# Substitutions in a nanobody against a TusA family sulfurtransferase

Target, a TusA family protein from Gammaproteobacteria: MNTRVSVVLFCNFKVENMYLDARGLRCPMPLLKLKQALHGLAVNDILTVSTTDAVSQRDFVAFLGQTKHQLLLSEQRGDEFYFEIKKGV

Starting nanobody: EVKLVESGGGLVQPGGSLRLSCAASGFTFSSYLMGWYRQTPGKQRDLVADILDEEYINYGDSVKGRFTISRDNTKNTVYLQMNSLKPEDTAVYYCAALSVGFDDDLYWGQGTQVTVSS

Modelled complex:
Amino acid sequence: MNTRVSVVLFCNFKVENMYLDARGLRCPMPLLKLKQALHGLAVNDILTVSTTDAVSQRDFVAFLGQTKHQLLLSEQRGDEFYFEIKKGV
Amino acid sequence: EVKLVESGGGLVQPGGSLRLSCAASGFTFSSYLMGWYRQTPGKQRDLVADILDEEYINYGDSVKGRFTISRDNTKNTVYLQMNSLKPEDTAVYYCAALSVGFDDDLYWGQGTQVTVSS
């Protein structure tokens, strides 16, 4: 039997802030990388993310809105997009 | 019901080869990032390789050049060809499926043991 298992977190990873560099990646890769990174974080960890694909702004909002993770910041910095996300339960 | 069934694990001598397979059902296979992770006792699961399509294939540093991931969307199966095996590759290997959509679905197989020893 295959089940969705969220217990496989990278639990001994105790960094309070993480950076995900997703610049140069196109849809759907920034979102997939975000999901992978969040699965590896502890609750209340902060993940910062950089992207260059503008679709990432809509994708991140759409995805995070269905989770308990909190989008703390979303802004455009020149040709890049920057996000801060707090890991939820 | 989503199912991921790994096969192909076993005991092999250093320098040997194994091919792992993961048969998937219960979801649209082509819409998932398929991957292999491995875990030794007392440690976290480490990414070994993942694949979306021909343009996105990624390997962990310790297996690059020795392992090859592939997928066959007509058979709903992802493969891991493991060559030049080392004792350090001993672990339980897990198939994983991560949705490319806006849901947070992540599915795991039950794992298959790979043991490399002289």
């Amino acid at each position: 039997m295959n089940t969705r298992v969220s217990v496989v977190l990278f639990c001994n990873f105790k960094v309070e802030n993480m950076y995900l560099d997703a610049r140069g990646l196109r849809c759907p890769m920034p979102l997939l990388k975000l999901k992978q990174a969040l699965h590896g974080l502890a609750v209340n960890d902060i993940l910062t993310v950089s992207t260059t694909d503008a679709v990432s702004q809509r994708d991140f909002v759409a995805f995070l809105g269905q989770t308990k993770h909190q989008l703390l910041l979303s802004e455009q910095r020149g040709d890049e997009f920057y996000f801060e996300i707090k890991k939820g339960v | 019901e989503v199912k991921l069934v790994e096969s192909g694990g076993g005991l092999v001598q250093p320098g040997g080869s194994l091919r792992l397979s993961c048969a998937a059902s219960g979801f649209t296979f082509s819409s998932y990032l398929m991957g292999w992770y491995r875990q030794t006792p007392g440690k976290q699961r480490d990414l070994v390789a993942d694949i979306l399509d021909e343009e996105y294939i990624n390997y962990g540093d310790s297996v690059k050049g020795r392992f090859t991931i592939s997928r066959d969307n007509t058979k709903n199966t992802v493969y891991l060809q493991m060559n030049s095996l080392k004792p350090e590759d001993t672990a339980v290997y897990y198939c994983a499926a991560l949705s490319v959509g806006f849901d947070d679905d992540l599915y795991w197989g039950q794992g298959t043991q790979v043991t490399v020893s002289s």

The site is mostly helical, with target Pro28 in an adjoining loop. From the nanobody, CDR1 touches target Leu32, CDR2 meets target Pro28, Met29 and Gln36, and CDR3 spans the target's Leu31 to His39 and Asp59 to Phe63 regions. Numbering is sequential along each chain and follows no antibody scheme.

All structures and binding effects here are computed predictions, not measurements. Each variant is built from the best design so far, called the reference, and compared with it.

## Leucine 98 to valine

Valine at this CDR3 position is predicted to bind worse. Leu98 rests against target Leu32, Lys35 and Gln36, whereas the shorter valine reaches only Lys35. The pose shifts, and binder Asp104 loses its hydrogen bond to target His39 while gaining contact with target Thr67.

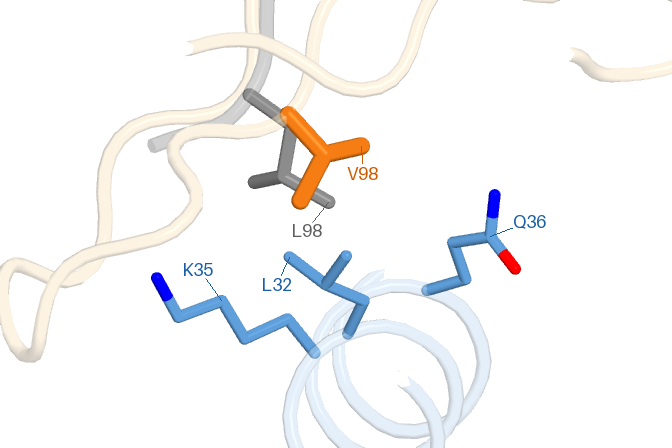
Leucine 98 (gray) to valine (orange), with target Leu32, Lys35 and Gln36 (blue). Dashes in these pictures mark polar contacts in a single prediction; the text counts only contacts that most of the models share.

## Tyrosine 56 to asparagine

This CDR2 substitution improves predicted binding and enters the reference. Asparagine keeps the contact with target Met29, and binder Leu52 now reaches target Met29 and Leu32. Removing the bulky ring may let the loop settle closer to these hydrophobic residues.

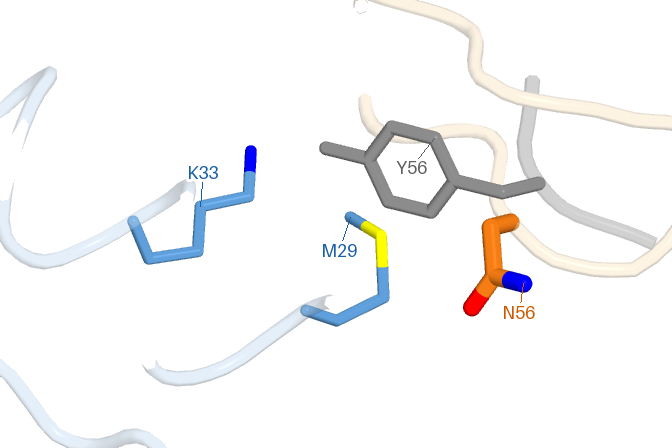
Tyrosine 56 to asparagine, with target Met29 and Lys33.

## Serine 99 to glutamine, phenylalanine 102 to asparagine, aspartate 103 to tyrosine

These CDR3 substitutions bring a large predicted loss. Positions 99 and 103 keep their backbone hydrogen bonds to target Lys35. Asn102 still touches target Ala62 and Phe63 but lacks the ring's contacts with Leu31 and Asp59. That may contribute, though no single substitution can be blamed.

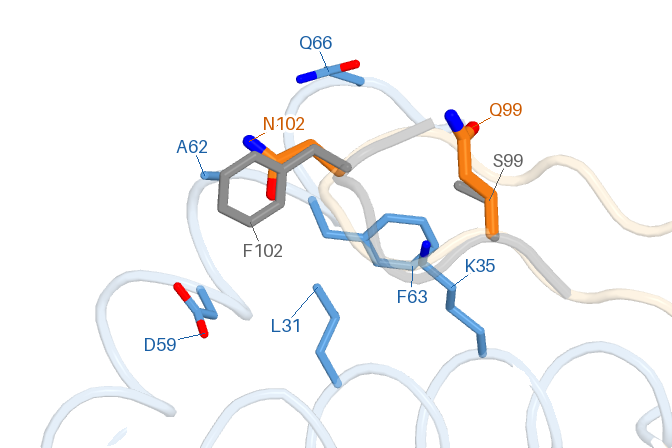
Phenylalanine 102 to asparagine and serine 99 to glutamine, with target Leu31, Lys35 and Asp59.

## Aspartate 50 to threonine, asparagine 58 to tyrosine, leucine 106 to tyrosine

Predicted binding is reduced. In CDR2, Thr50 gives up a salt bridge to target Lys33 and a hydrogen bond to target Gln36, while binder position 58 stays peripheral. Binder Tyr106 and Trp108 lie against target His39, which loses its hydrogen bond from binder Asp104. The missing polar contacts plausibly outweigh the added packing.

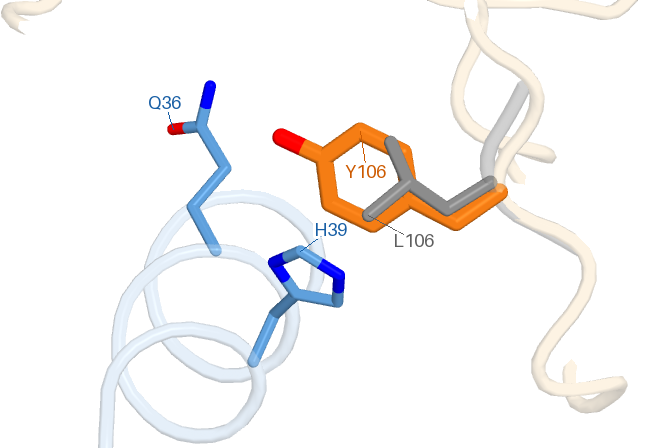
Leucine 106 to tyrosine, with target Gln36 and His39.

## Valine 100 to tryptophan

With tryptophan here in CDR3, the variant is predicted to bind much worse. Valine sits against target Leu32, but tryptophan meets target Pro28 instead, suggesting that its ring is too large for the original space.

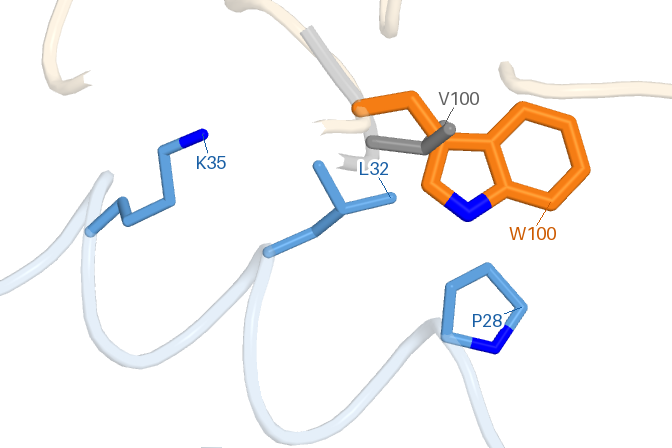
Valine 100 to tryptophan, with target Pro28 and Leu32.

## Aspartate 104 to valine

Predicted binding falls sharply. Both CDR3 residues touch target Phe63, but valine can hydrogen bond to target His39 only through backbone atoms. A carboxylate is probably the better partner for histidine.

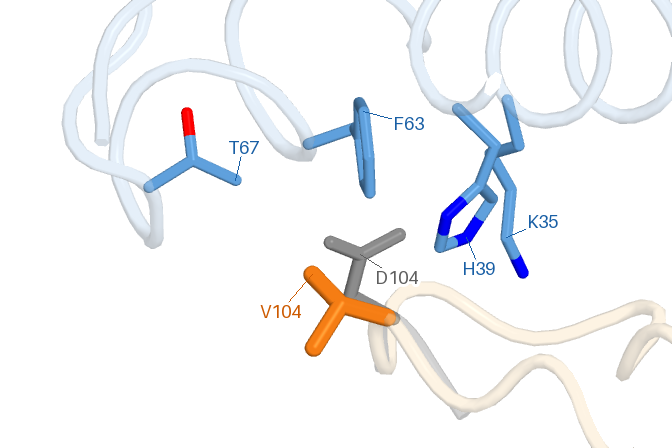
Aspartate 104 to valine, with target His39 and Phe63.

## Leucine 106 to threonine

The result is a predicted loss. Leucine, late in CDR3, leans on target His39, while the shorter threonine finds no lasting contact. Binder Asp104 also loses its bond to His39, and binder Leu98 leaves target Leu32, so position 106 may help seat its neighbours.

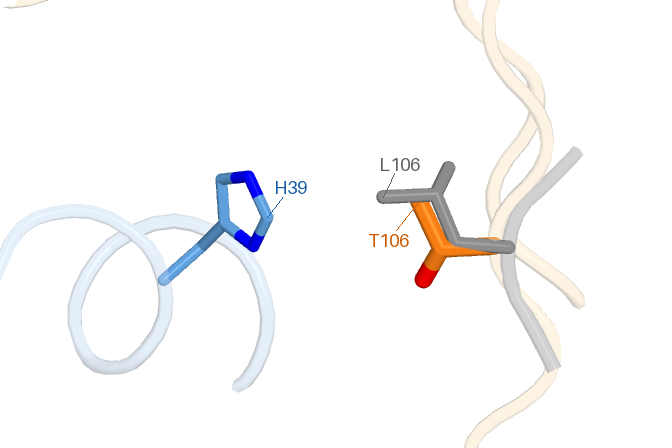
Leucine 106 to threonine, with target His39.

## Valine 100 to alanine, phenylalanine 102 to tyrosine, leucine 106 to glutamine

This variant is predicted to bind better, and all three CDR3 substitutions carry forward. Ala100 touches target Pro28 as well as Leu32. Tyr102 gives up target Phe63 but keeps the ring's other contacts and adds hydrogen bonds to target Arg58 and Asp59. Gln106 stays against target His39 and now hydrogen bonds to it.

Adding polar bonds while keeping most of the packing is a likely explanation, although each substitution's share is unknown.

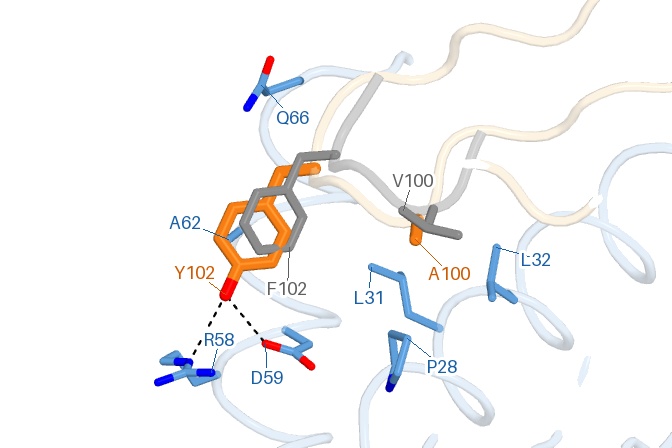
Phenylalanine 102 to tyrosine and valine 100 to alanine, with target Pro28, Leu32, Arg58 and Asp59.

## Aspartate 103 to methionine

Methionine greatly reduces predicted binding. This CDR3 position makes the same backbone hydrogen bond to target Lys35 either way, so the contacts do not explain the loss. Aspartate may matter for charge or loop shape.

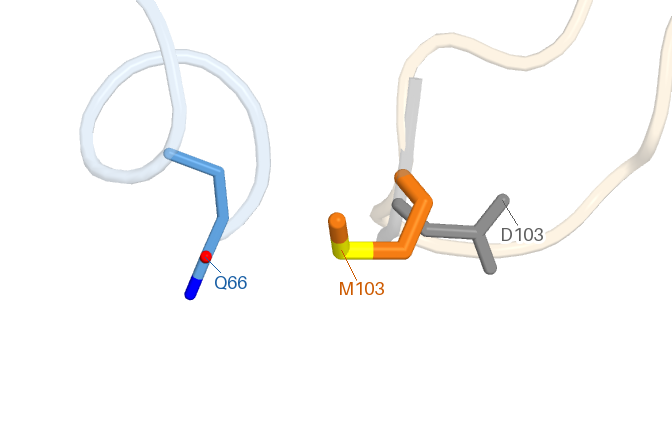
Aspartate 103 to methionine, with target Gln66.

## Aspartate 50 to glutamate

A predicted gain makes this variant the reference. Both CDR2 acids hydrogen bond to target Gln36, but glutamate also forms the salt bridge to target Lys33 that aspartate shows only in some models. Its extra methylene probably brings the lysine within easier reach.

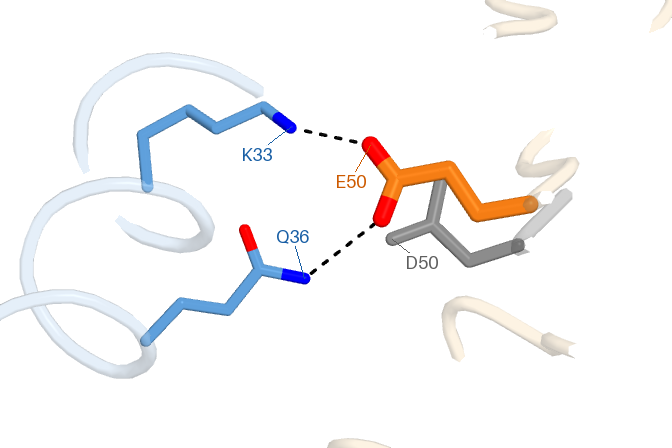
Aspartate 50 to glutamate, with target Lys33 and Gln36.

## Glutamate 50 to lysine

Reversing the charge causes a large predicted loss. The hydrogen bond to target Gln36 survives, but the salt bridge disappears, and the new lysine may repel target Lys33. Binder Asp104 also loses its bond to target His39.

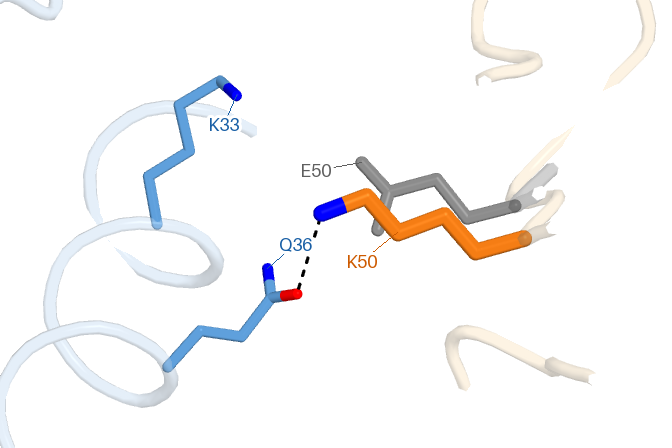
Glutamate 50 to lysine, with target Lys33 and Gln36.

## Leucine 33 to asparagine, glutamate 50 to aspartate, glutamine 106 to leucine

The combination is predicted to bind worse. In CDR1, binder Asn33 still touches target Leu32, though with a polar side chain, and binder Leu52 loses that contact. The two reversions remove the salt bridge to target Lys33 and a hydrogen bond to target His39. Any of these changes could contribute.

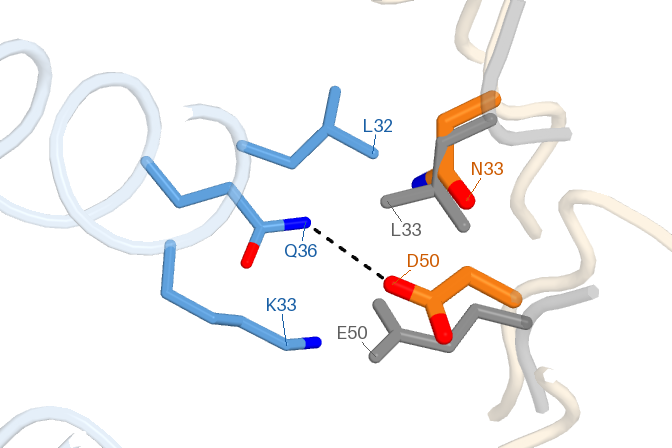
Glutamate 50 to aspartate and leucine 33 to asparagine, with target Leu32, Lys33 and Gln36.

## Tyrosine 102 to histidine

Predicted binding is reduced with histidine. It keeps the hydrogen bond to target Asp59 and the contact with target Ala62, but the smaller ring misses target Leu31 and Arg58. Binder Asp104 and Gln106 both lose their bonds to target His39, suggesting that the effect spreads along CDR3.

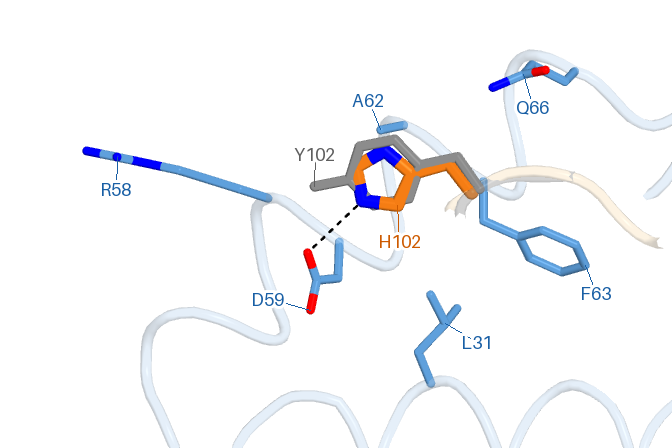
Tyrosine 102 to histidine, with target Leu31, Arg58 and Asp59.

## Leucine 52 to isoleucine, glutamate 55 to aspartate, glycine 101 to alanine

Together these give a large predicted loss. In the reference, Leu52 covers target Pro28, Met29 and Leu32, Glu55 grazes target Arg26, and Gly101 makes a backbone bond to target Lys35. The variant cannot be placed reliably on the target, so its contacts offer no explanation. Even conservative substitutions can be costly in a model.

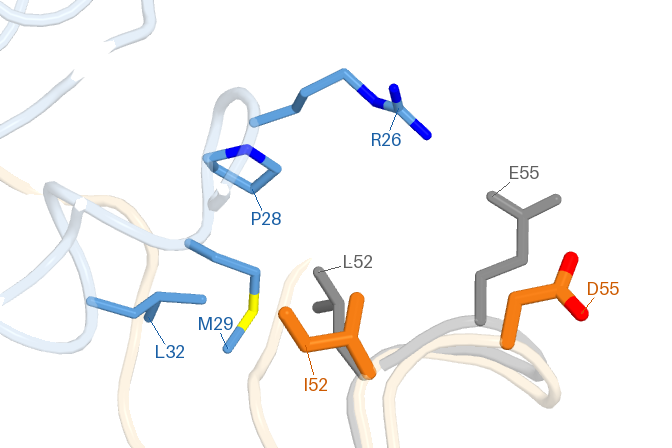
Leucine 52 to isoleucine and glutamate 55 to aspartate, overlaid on the reference pose, with target Arg26, Pro28, Met29 and Leu32.

## Tyrosine 102 to aspartate

Aspartate here is predicted to bind far worse. The ring's packing and its hydrogen bonds to target Arg58 and Asp59 vanish. A negative charge now sits close to Asp59, probably adding repulsion to the cost of the lost contacts.

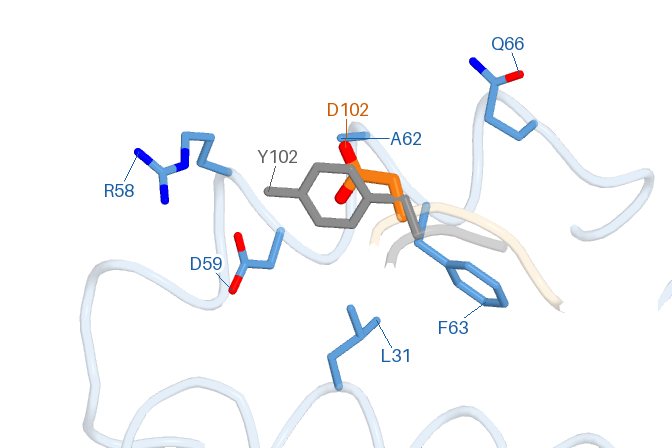
Tyrosine 102 to aspartate, with target Leu31, Arg58 and Asp59.

## Asparagine 56 to tyrosine, leucine 98 to valine, alanine 100 to methionine

Predicted binding is strongly reduced. Positions 56 and 98 keep their partners, but Met100 loses target Pro28 and binder Leu52 loses target Met29. Hydrogen bonds from binder Tyr102 to target Arg58 and from binder Asp104 to target His39 also go. New contacts, including a bond from binder Tyr37 to target Gln36, apparently fail to compensate. Tyr56 and Val98 are each less favored in earlier comparisons, so methionine's role is uncertain.

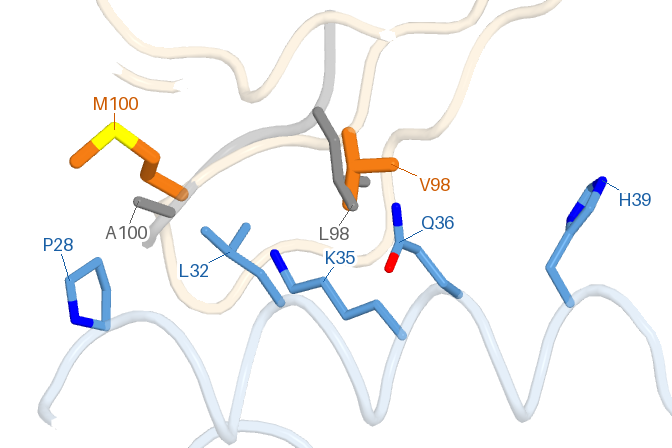
Leucine 98 to valine and alanine 100 to methionine, with target Pro28, Leu32, Lys35 and Gln36.

## Serine 99 to isoleucine

This CDR3 substitution produces a large predicted loss. The backbone bond to target Lys35 remains, while binder Leu52 loses target Leu32 and binder Tyr37 gains a bond to target Gln36. These shifts hardly explain so large an effect, though a branched side chain might strain the loop.

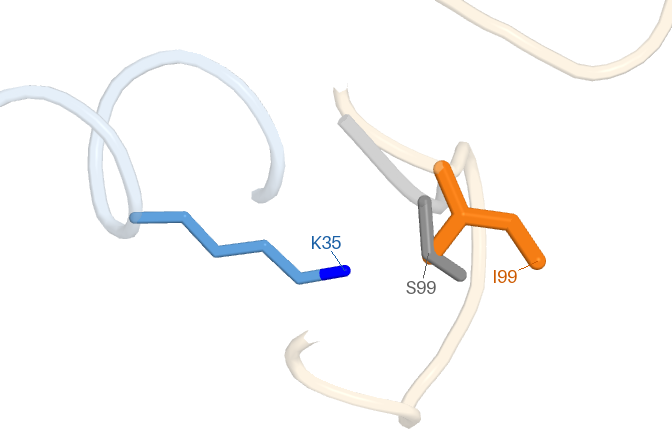
Serine 99 to isoleucine, with target Lys35.

## The resulting design

The best design overall: EVKLVESGGGLVQPGGSLRLSCAASGFTFSSYLMGWYRQTPGKQRDLVAEILDEENINYGDSVKGRFTISRDNTKNTVYLQMNSLKPEDTAVYYCAALSAGYDDDQYWGQGTQVTVSS

It carries aspartate 50 to glutamate, tyrosine 56 to asparagine, valine 100 to alanine, phenylalanine 102 to tyrosine and leucine 106 to glutamine. It is predicted to bind far better than the starting nanobody, and its interface is modelled with confidence.

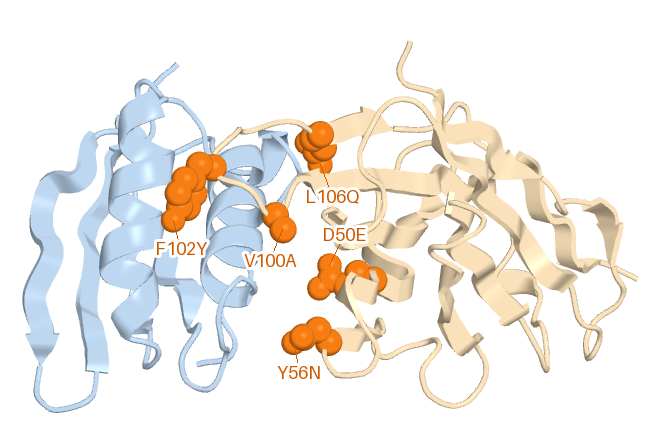
The final complex, with the target pale blue, the binder pale orange and the substituted side chains as orange spheres.

## What this target wants from a binder

CDR3 carries most of the modelled interface. At position 102, the predictions favor tyrosine, whose ring lies against target Leu31 and Ala62 while it hydrogen bonds to target Arg58 and Asp59. Around target His39 they favor Asp104 and Gln106, which combine packing with hydrogen bonding. Near target Leu32 they favor leucine at 98 and a small side chain at 100. Binder Ser99, Gly101 and Asp103 hold target Lys35 through backbone bonds and appear best retained.

In CDR2, the predictions favor a long acidic side chain at 50, facing target Lys33 and Gln36. They also favor compact Asn56, with Leu52 covering target Pro28, Met29 and Leu32.

They disfavor like charges at 50 and 102, large side chains at 100, shorter ones at 98 and 106, and hydrophobic replacements at 99, 103 and 104, even when a backbone hydrogen bond is present.